Designing a minibinder against a glycosyl transferase family 1 domain

How do you cover a greasy helix edged with charges while also satisfying the exposed backbone of nearby loops? That was the problem posed by this site on a glycosyl transferase family 1 domain-containing protein from Enterobacteriaceae.

The target sequence: MAFIGRIRPRSGLEELLKASSIVKTKFPELTVEIIGSGEEPYIKTLKVEYPFANFIGGLYNQEDIISATKGCPIGVYGGDAGLSTVHYMSLGLAAIVHNDLLNHMGPEPSYVRDGYNGILFERNNINDLADKICLLFGNEELTYNLRKNALKTFKELSSPSMAEKLLDIIFNKEVK

The starting binder, 64 residues long: MSPETKREIRRLIKNHGYPPVSEAQREFEERLRKTDDPELASILREVIEELKKRKEYMIENDMQ

Modelled complex:
Amino acid sequence: MAFIGRIRPRSGLEELLKASSIVKTKFPELTVEIIGSGEEPYIKTLKVEYPFANFIGGLYNQEDIISATKGCPIGVYGGDAGLSTVHYMSLGLAAIVHNDLLNHMGPEPSYVRDGYNGILFERNNINDLADKICLLFGNEELTYNLRKNALKTFKELSSPSMAEKLLDIIFNKEVK
Amino acid sequence: MSPETKREIRRLIKNHGYPPVSEAQREFEERLRKTDDPELASILREVIEELKKRKEYMIENDMQ
């Protein structure tokens, strides 16, 4: 599974890694790919406590992100999420975010529809997060459908594209 | 660009993560290479600079 985002306490990566320790008791071959950066002392602490986690660092090239998430079925946020929710969907990952949708870092977690394109877990409930991860790893058909619908959701959200939106502003306001 | 248009461009850019910003920059650079209109070229350069500034900000702040 993947985490893509800023590494700080509010991102809930520690909560995700605690949940991952629980998931590994049932799925020992679980891999956790962590894409992002943050405060080095904080990351060093997490590396020591959770040696099974693969800290990749920040990636800013599309091909590198695709390569690092290859074979990952899900993208997870243990804490307050934002744009990473849409980023997971763009990669065809089922998104797992907490259910307190009005109290994230941004509006994007509200694009997760529980059981359609991702799964919601109870905010701050490490055991519920672990249960939702286990649910997906134990059910390939459910996971496949969530991933398919996540990518469909991304395609709906990305039309028009950022470039098209920028051009529309320019042609309506600056160019006759 | 007018200050109002710059503000609107920045607001739109800020609502996107690094991958769509990088992709938009690539598309704007291609359009800049193809245009003969000096007024449009100037505007495209300004937008490219805003996209580059956003990418630099995101890297400096560990954002994806």

All structures and binding effects here were computed, and only experiments could confirm them. Each mutant was compared with the reference, meaning the best design up to that point. Edits always refer to the binder, and I mark target residues as such.

1. The first mutant was G17T+M63E. Loop residue G17 grazed target L83, and the backbone of M63 hydrogen-bonded to target Y60. When these edits went in, predicted affinity fell. No reliable bound structure emerged, so I couldn't separate their effects.

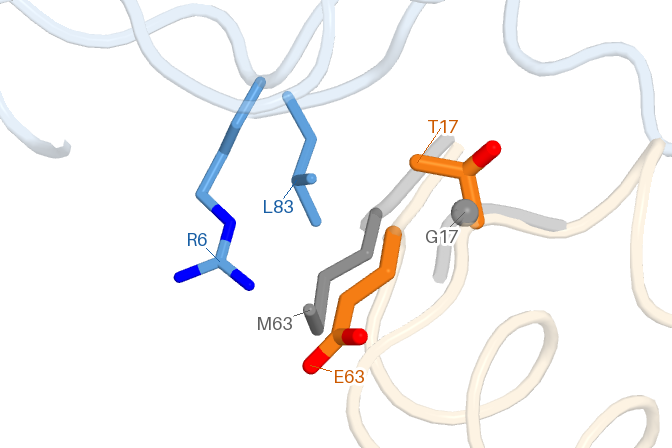
G17T and M63E near target L83 and R6, with old side chains gray, new ones orange and target residues blue. These views use one predicted model apiece and draw its polar contacts as dashes; the description keeps to bonds found in a majority of the models.

2. E4P+I13R changed the first helix, where E4 had no steady partner and I13 rested on target M162. The way I saw it, this was a large loss for predicted binding. The mutant found no convincing placement. Proline may have disturbed the helix, or arginine may have brought charge into a greasy contact.

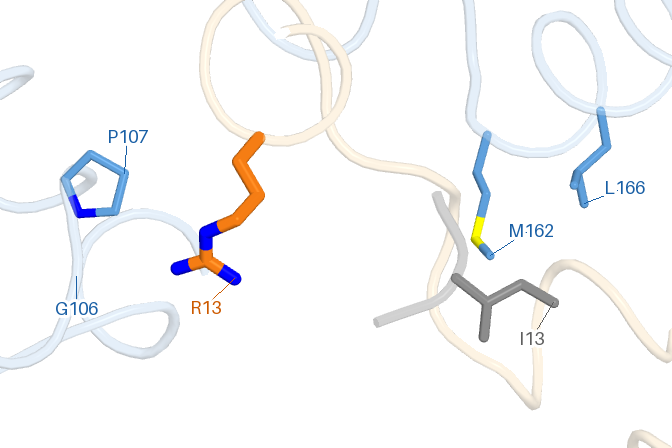
I13R, overlaid on the reference pose, near target M162 and L166.

3. In S2Q+L12E, the serine had hydrogen-bonded to target E174, and the leucine had lain against target K165 and L166. The modelled grip was about as tight as before, so the reference stayed. Q2 kept the backbone bond, and E12 kept both neighbors and added target I169. Perhaps the nearby lysine made an acid tolerable.

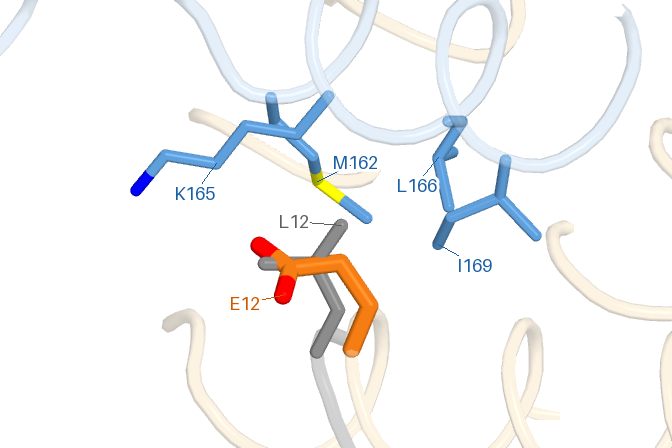
L12E beside target K165, L166 and I169.

4. Next came H16Y+E39H. Loop residue H16 touched target M162, while E39, in the third helix, skimmed target E174. Judged against the reference, the predicted hold was firmer, and both edits were carried forward. Y16 kept its contact and hydrogen-bonded to target K165, H39 bonded to the backbone of target E174, and binder L40 met target F171. Either edit could have been responsible.

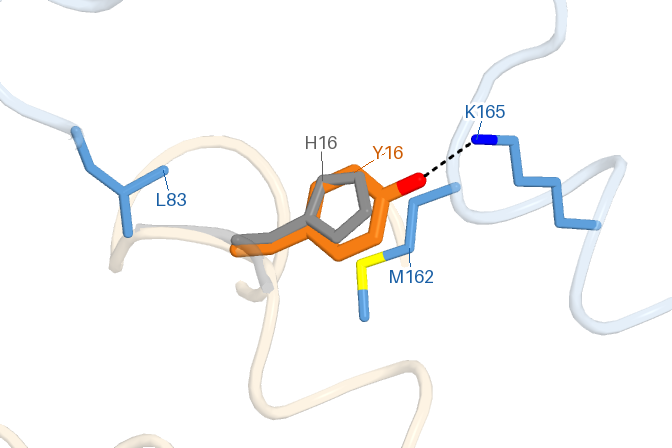
H16Y beside target L83, M162 and K165.

5. G17A added a methyl group to the glycine that grazed target L83. In the modelled complex, this mutant bound less favorably than the reference. Alanine made the same marginal contact, so I suspected the loop needed a backbone shape that comes easily to glycine.

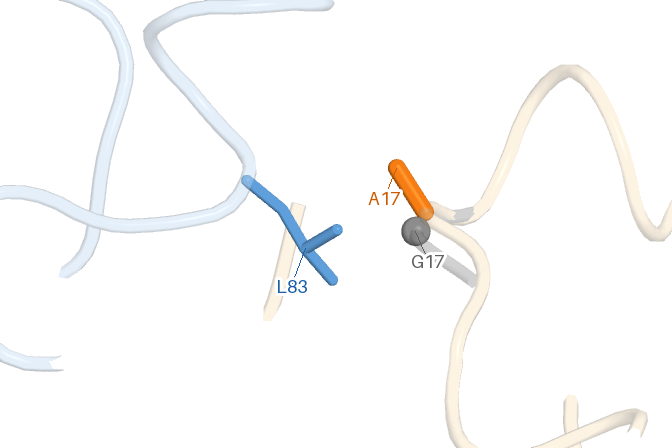
G17A beside target L83.

6. I43V shortened a third-helix side chain lying against target I170 and E174. With valine in place, predicted affinity held, and the edit wasn't kept. Both contacts survived, suggesting that the missing carbon contributed little.

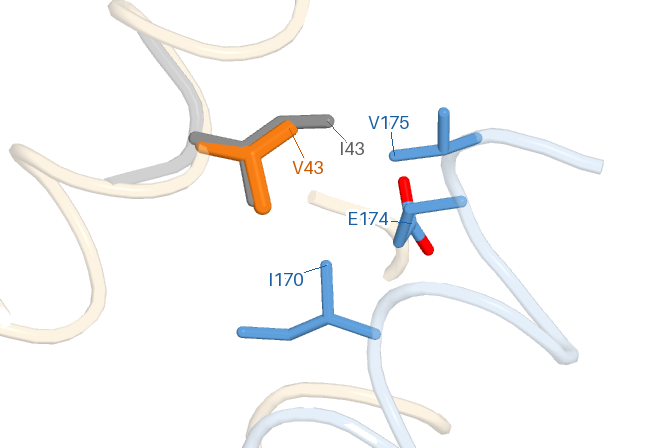
I43V beside target I170, E174 and V175.

7. Y16R+I43R replaced the tyrosine at target M162 and K165 and the isoleucine at target I170 and E174. I read the prediction as a heavy loss for binding. R16 put positive charge beside target K165, R43 sat against nonpolar target I170, and binder M1 and S2 let go of target E174. Repulsion and charge burial were both plausible costs.

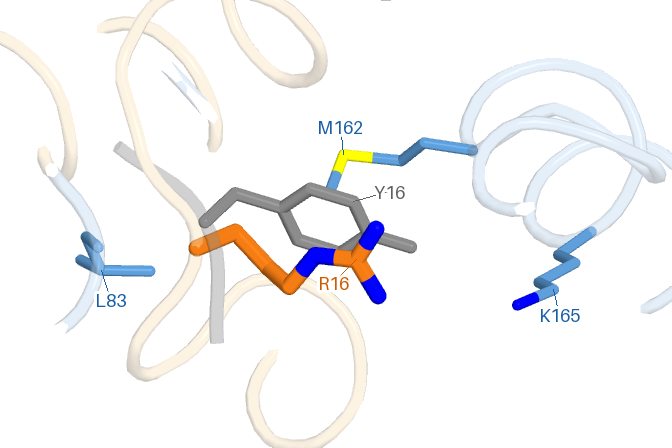
Y16R beside target L83, M162 and K165.

8. D62G removed a side chain in the binder's tail that leaned on target S37. The computed grip was tighter than before, and this became the reference. G62 only brushed target G5, R6, S37 and Y60, so contacts hardly explained it. Glycine may have let the tail settle, or spared the cost of stripping water from an acid.

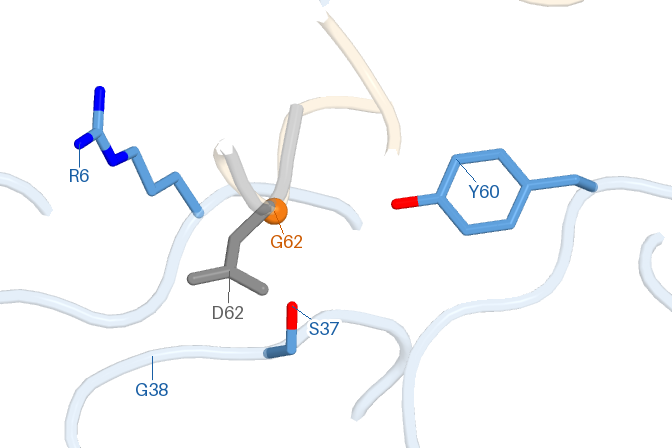
D62G among target R6, S37, G38 and Y60.

9. I13R+N61Y altered the isoleucine on target M162 and the asparagine whose backbone bonded to target R6. Against the reference, the predicted hold was far looser. There was no trustworthy complex to inspect, but both mutants carrying I13R had now fared badly, casting suspicion on it without isolating it.

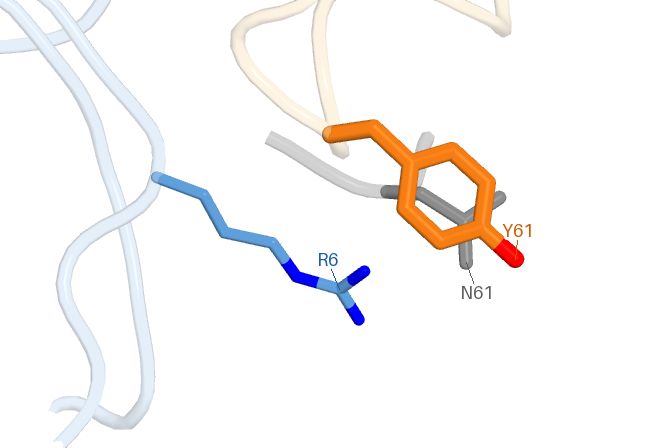
Binder N61Y, overlaid on the reference pose, near target R6.

10. E4L replaced a glutamate that, in the current reference, formed a salt bridge with target K173. In the calculations, this mutant bound far less favorably. It had no well-defined bound position. Losing the charge pair may have mattered, although the starting design had docked without it.

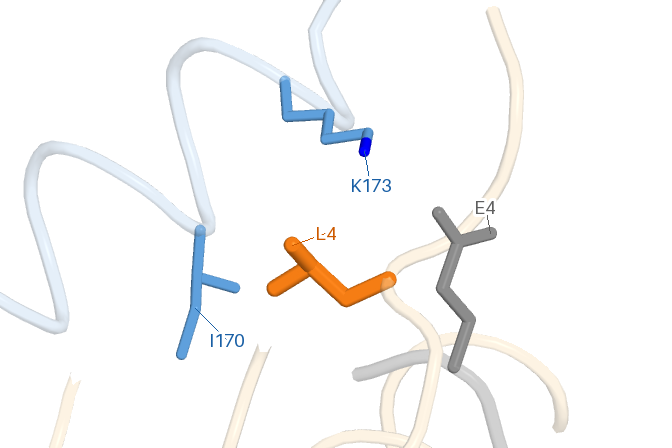
E4L near target I170 and K173.

11. In P19F+Q64K, the proline had touched target H87. The terminal glutamine had nestled against target I4, G5 and Y60, hydrogen-bonding to that tyrosine and the backbone of target L59. When both edits went in, predicted affinity fell sharply. No dependable structure resulted, though lysine would be a poor substitute for an amide that both donates and accepts hydrogen bonds.

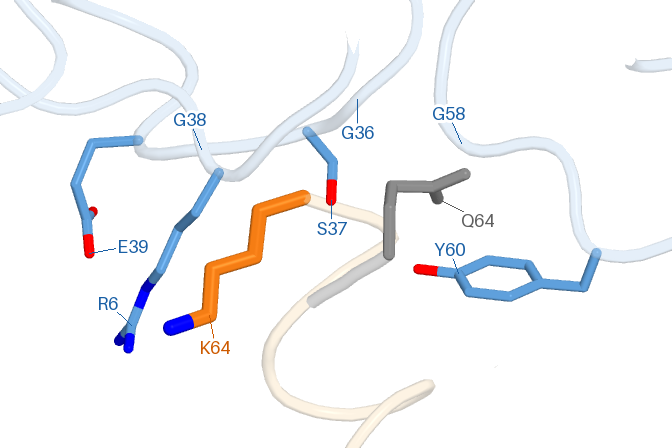
Q64K, overlaid on the reference pose, near target R6, S37, G58 and Y60.

12. M1I changed the first residue, which lay against target E174. To my eye, the prediction was a loss for binding. Isoleucine kept that contact, but binder H39 lost its bond to the same glutamate's backbone. The branched side chain may have shifted the local fit.

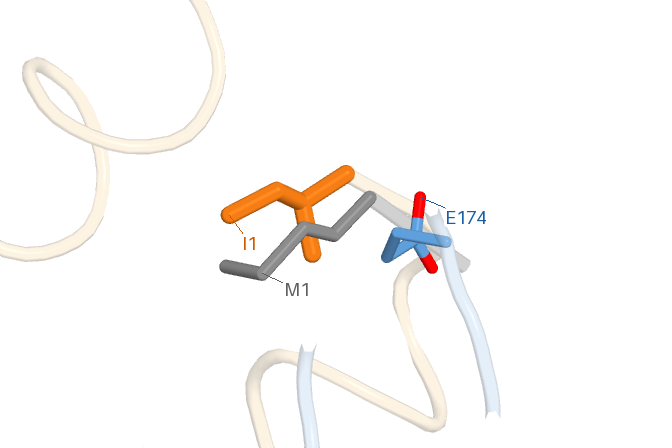
M1I beside target E174.

13. Then came E8N+I59L. E8 touched target I169 and paired with target K173, while I59 rested on target Y60. The modelled grip was much looser than before. Both packing contacts remained, but the salt bridge vanished, making E8N the likelier, though unproven, cause.

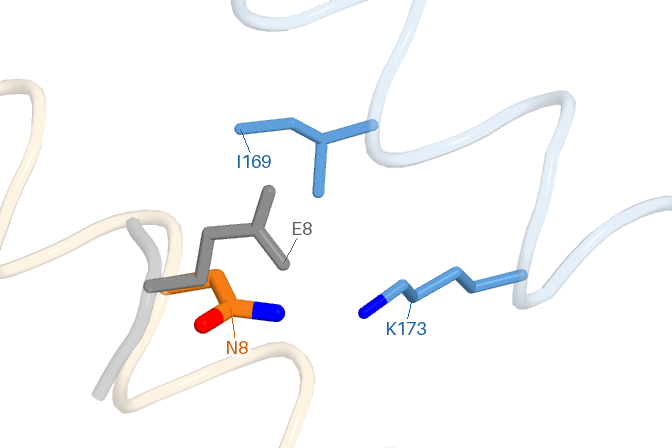
E8N beside target I169 and K173.

14. G17T returned on its own, at the glycine skimming target L83. Judged against the reference, its predicted hold was far looser. Threonine pressed against target L83 and H87, and binder Q64 reached target G36, but binder E4 lost its salt bridge. As with alanine, a side chain here probably distorted the loop, whatever contacts it added.

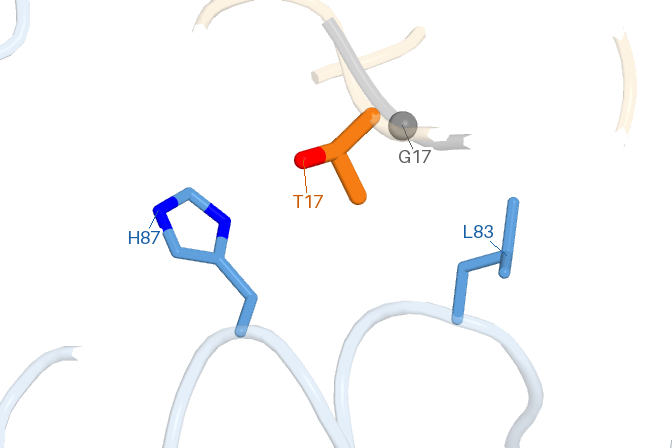
G17T beside target L83 and H87.

15. Y16Q+Q64L changed the tyrosine bonded to target K165 and the glutamine bonded to target L59 and Y60. In the modelled complex, it bound far less favorably than the reference. Those bonds disappeared, as did binder M63's bond to target Y60. New contacts, including L64 on target I35 and a bond from binder Y18 to the target Y60 backbone, apparently couldn't compensate.

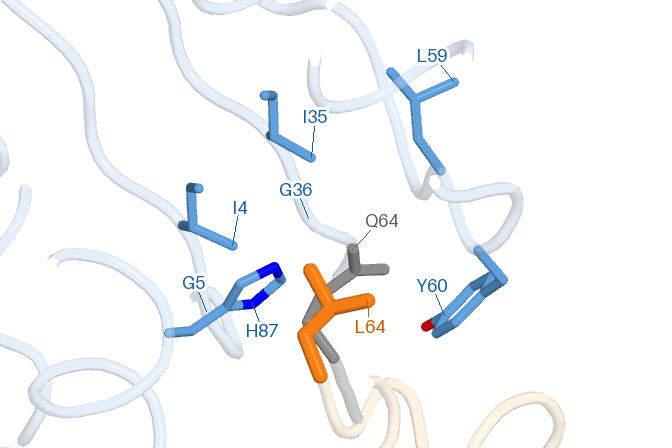
Q64L among target I4, I35, L59 and Y60.

16. N61D put an acid at the end of the third helix, where the binder's backbone bonded to target R6. With this edit, predicted affinity dropped steeply. A salt bridge to that arginine replaced the backbone bond. I inferred that an exposed charge pair was worth less than a bond that helped position the tail.

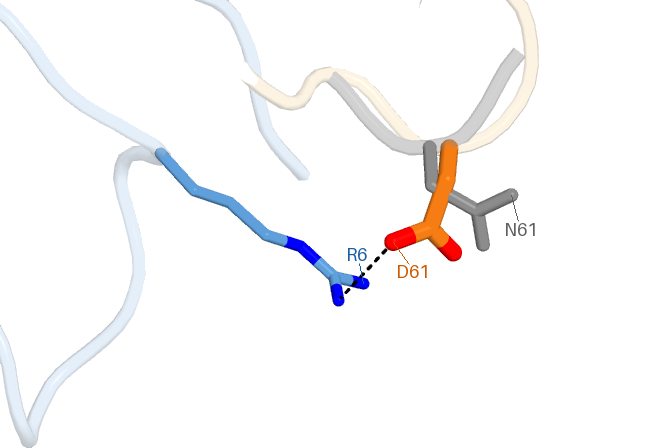
Binder N61D beside target R6.

17. P19F, now alone, replaced the second-helix proline touching target H87. The way I saw it, this was a gain for predicted binding, and it became the reference. Phenylalanine kept that contact and reached target Y60, N61, Q62 and I65, probably covering surface that proline couldn't. That pointed to Q64K as the trouble in mutant 11.

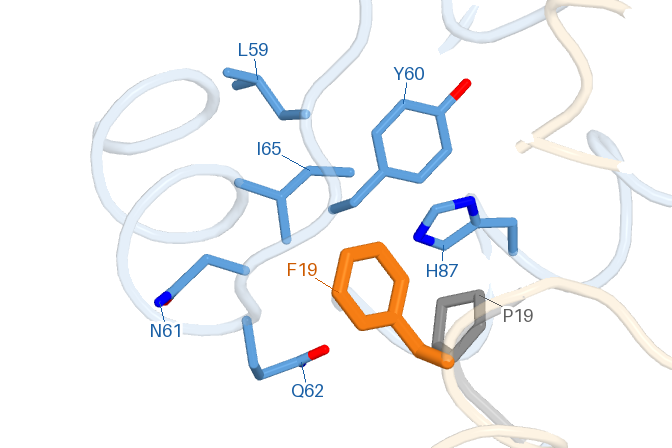
P19F among target Y60, N61, Q62, I65 and H87.

18. I9V+Y16H trimmed the isoleucine on target L166 and reverted the tyrosine at target M162 and K165. The computed grip was looser than before. Both residues still packed, but the bond to the lysine was gone. That fitted a preference for tyrosine, although the smaller valine could have contributed.

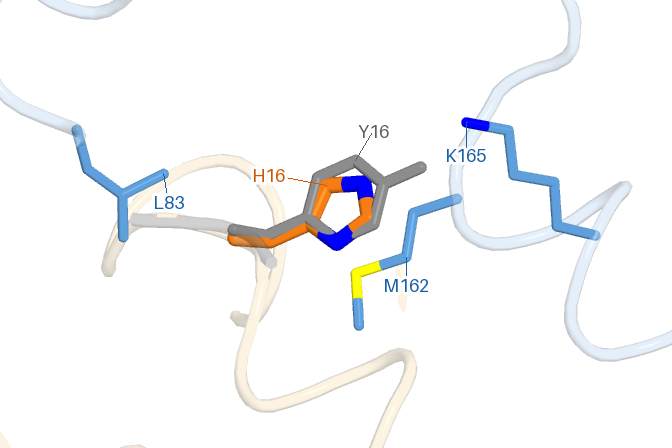
Y16H beside target L83, M162 and K165.

19. H39E+I59V reverted the histidine bonded to the target E174 backbone and shortened the isoleucine on target Y60. Against the reference, the predicted hold was neither firmer nor looser, and the edits weren't kept. E39 had no steady partner, while V59 kept its contact. The histidine's bond seemed dispensable, hinting that H16Y had mattered more in mutant 4.

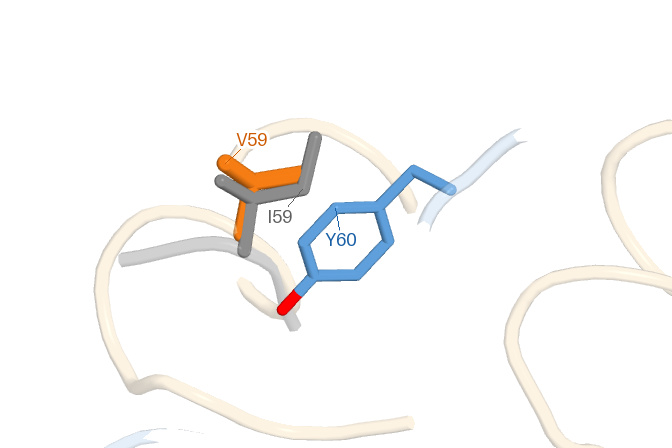
I59V beside target Y60.

The best design was therefore mutant 17, carrying H16Y+P19F+E39H+D62G. It was predicted to bind far better than the start, with a confidently modelled interface.

Its sequence: MSPETKREIRRLIKNYGYFPVSEAQREFEERLRKTDDPHLASILREVIEELKKRKEYMIENGMQ

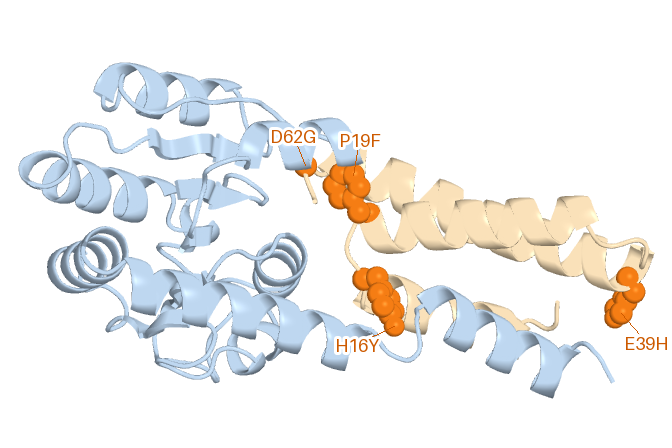
The final complex, with the target pale blue, the binder pale orange and the side chains changed from the start as orange spheres.

So what did this target want? The favored models covered the target helix from M162 to F171 with nonpolar binder side chains, notably I9, I13, F28, L40, I43 and V47, with valine also tolerated at 43. Polar partners lined the edge: binder S2 and T5 at target E174, an acid at binder position 8 for target K173, and probably tyrosine at 16 for target M162 and K165. Around target Y60, the predictions favored phenylalanine at binder position 19 and a hydrogen-bonded tail, with asparagine at 61, glycine at 62 and probably glutamine at 64. They also favored keeping the binder's G17 and E4, and M1 over isoleucine.

The predictions argued against alanine or threonine at binder position 17, and against trading the backbone bond at 61 for a salt bridge. Less directly, since these edits came only in pairs, they argued against arginine at 13, 16 or 43 and lysine or leucine at 64.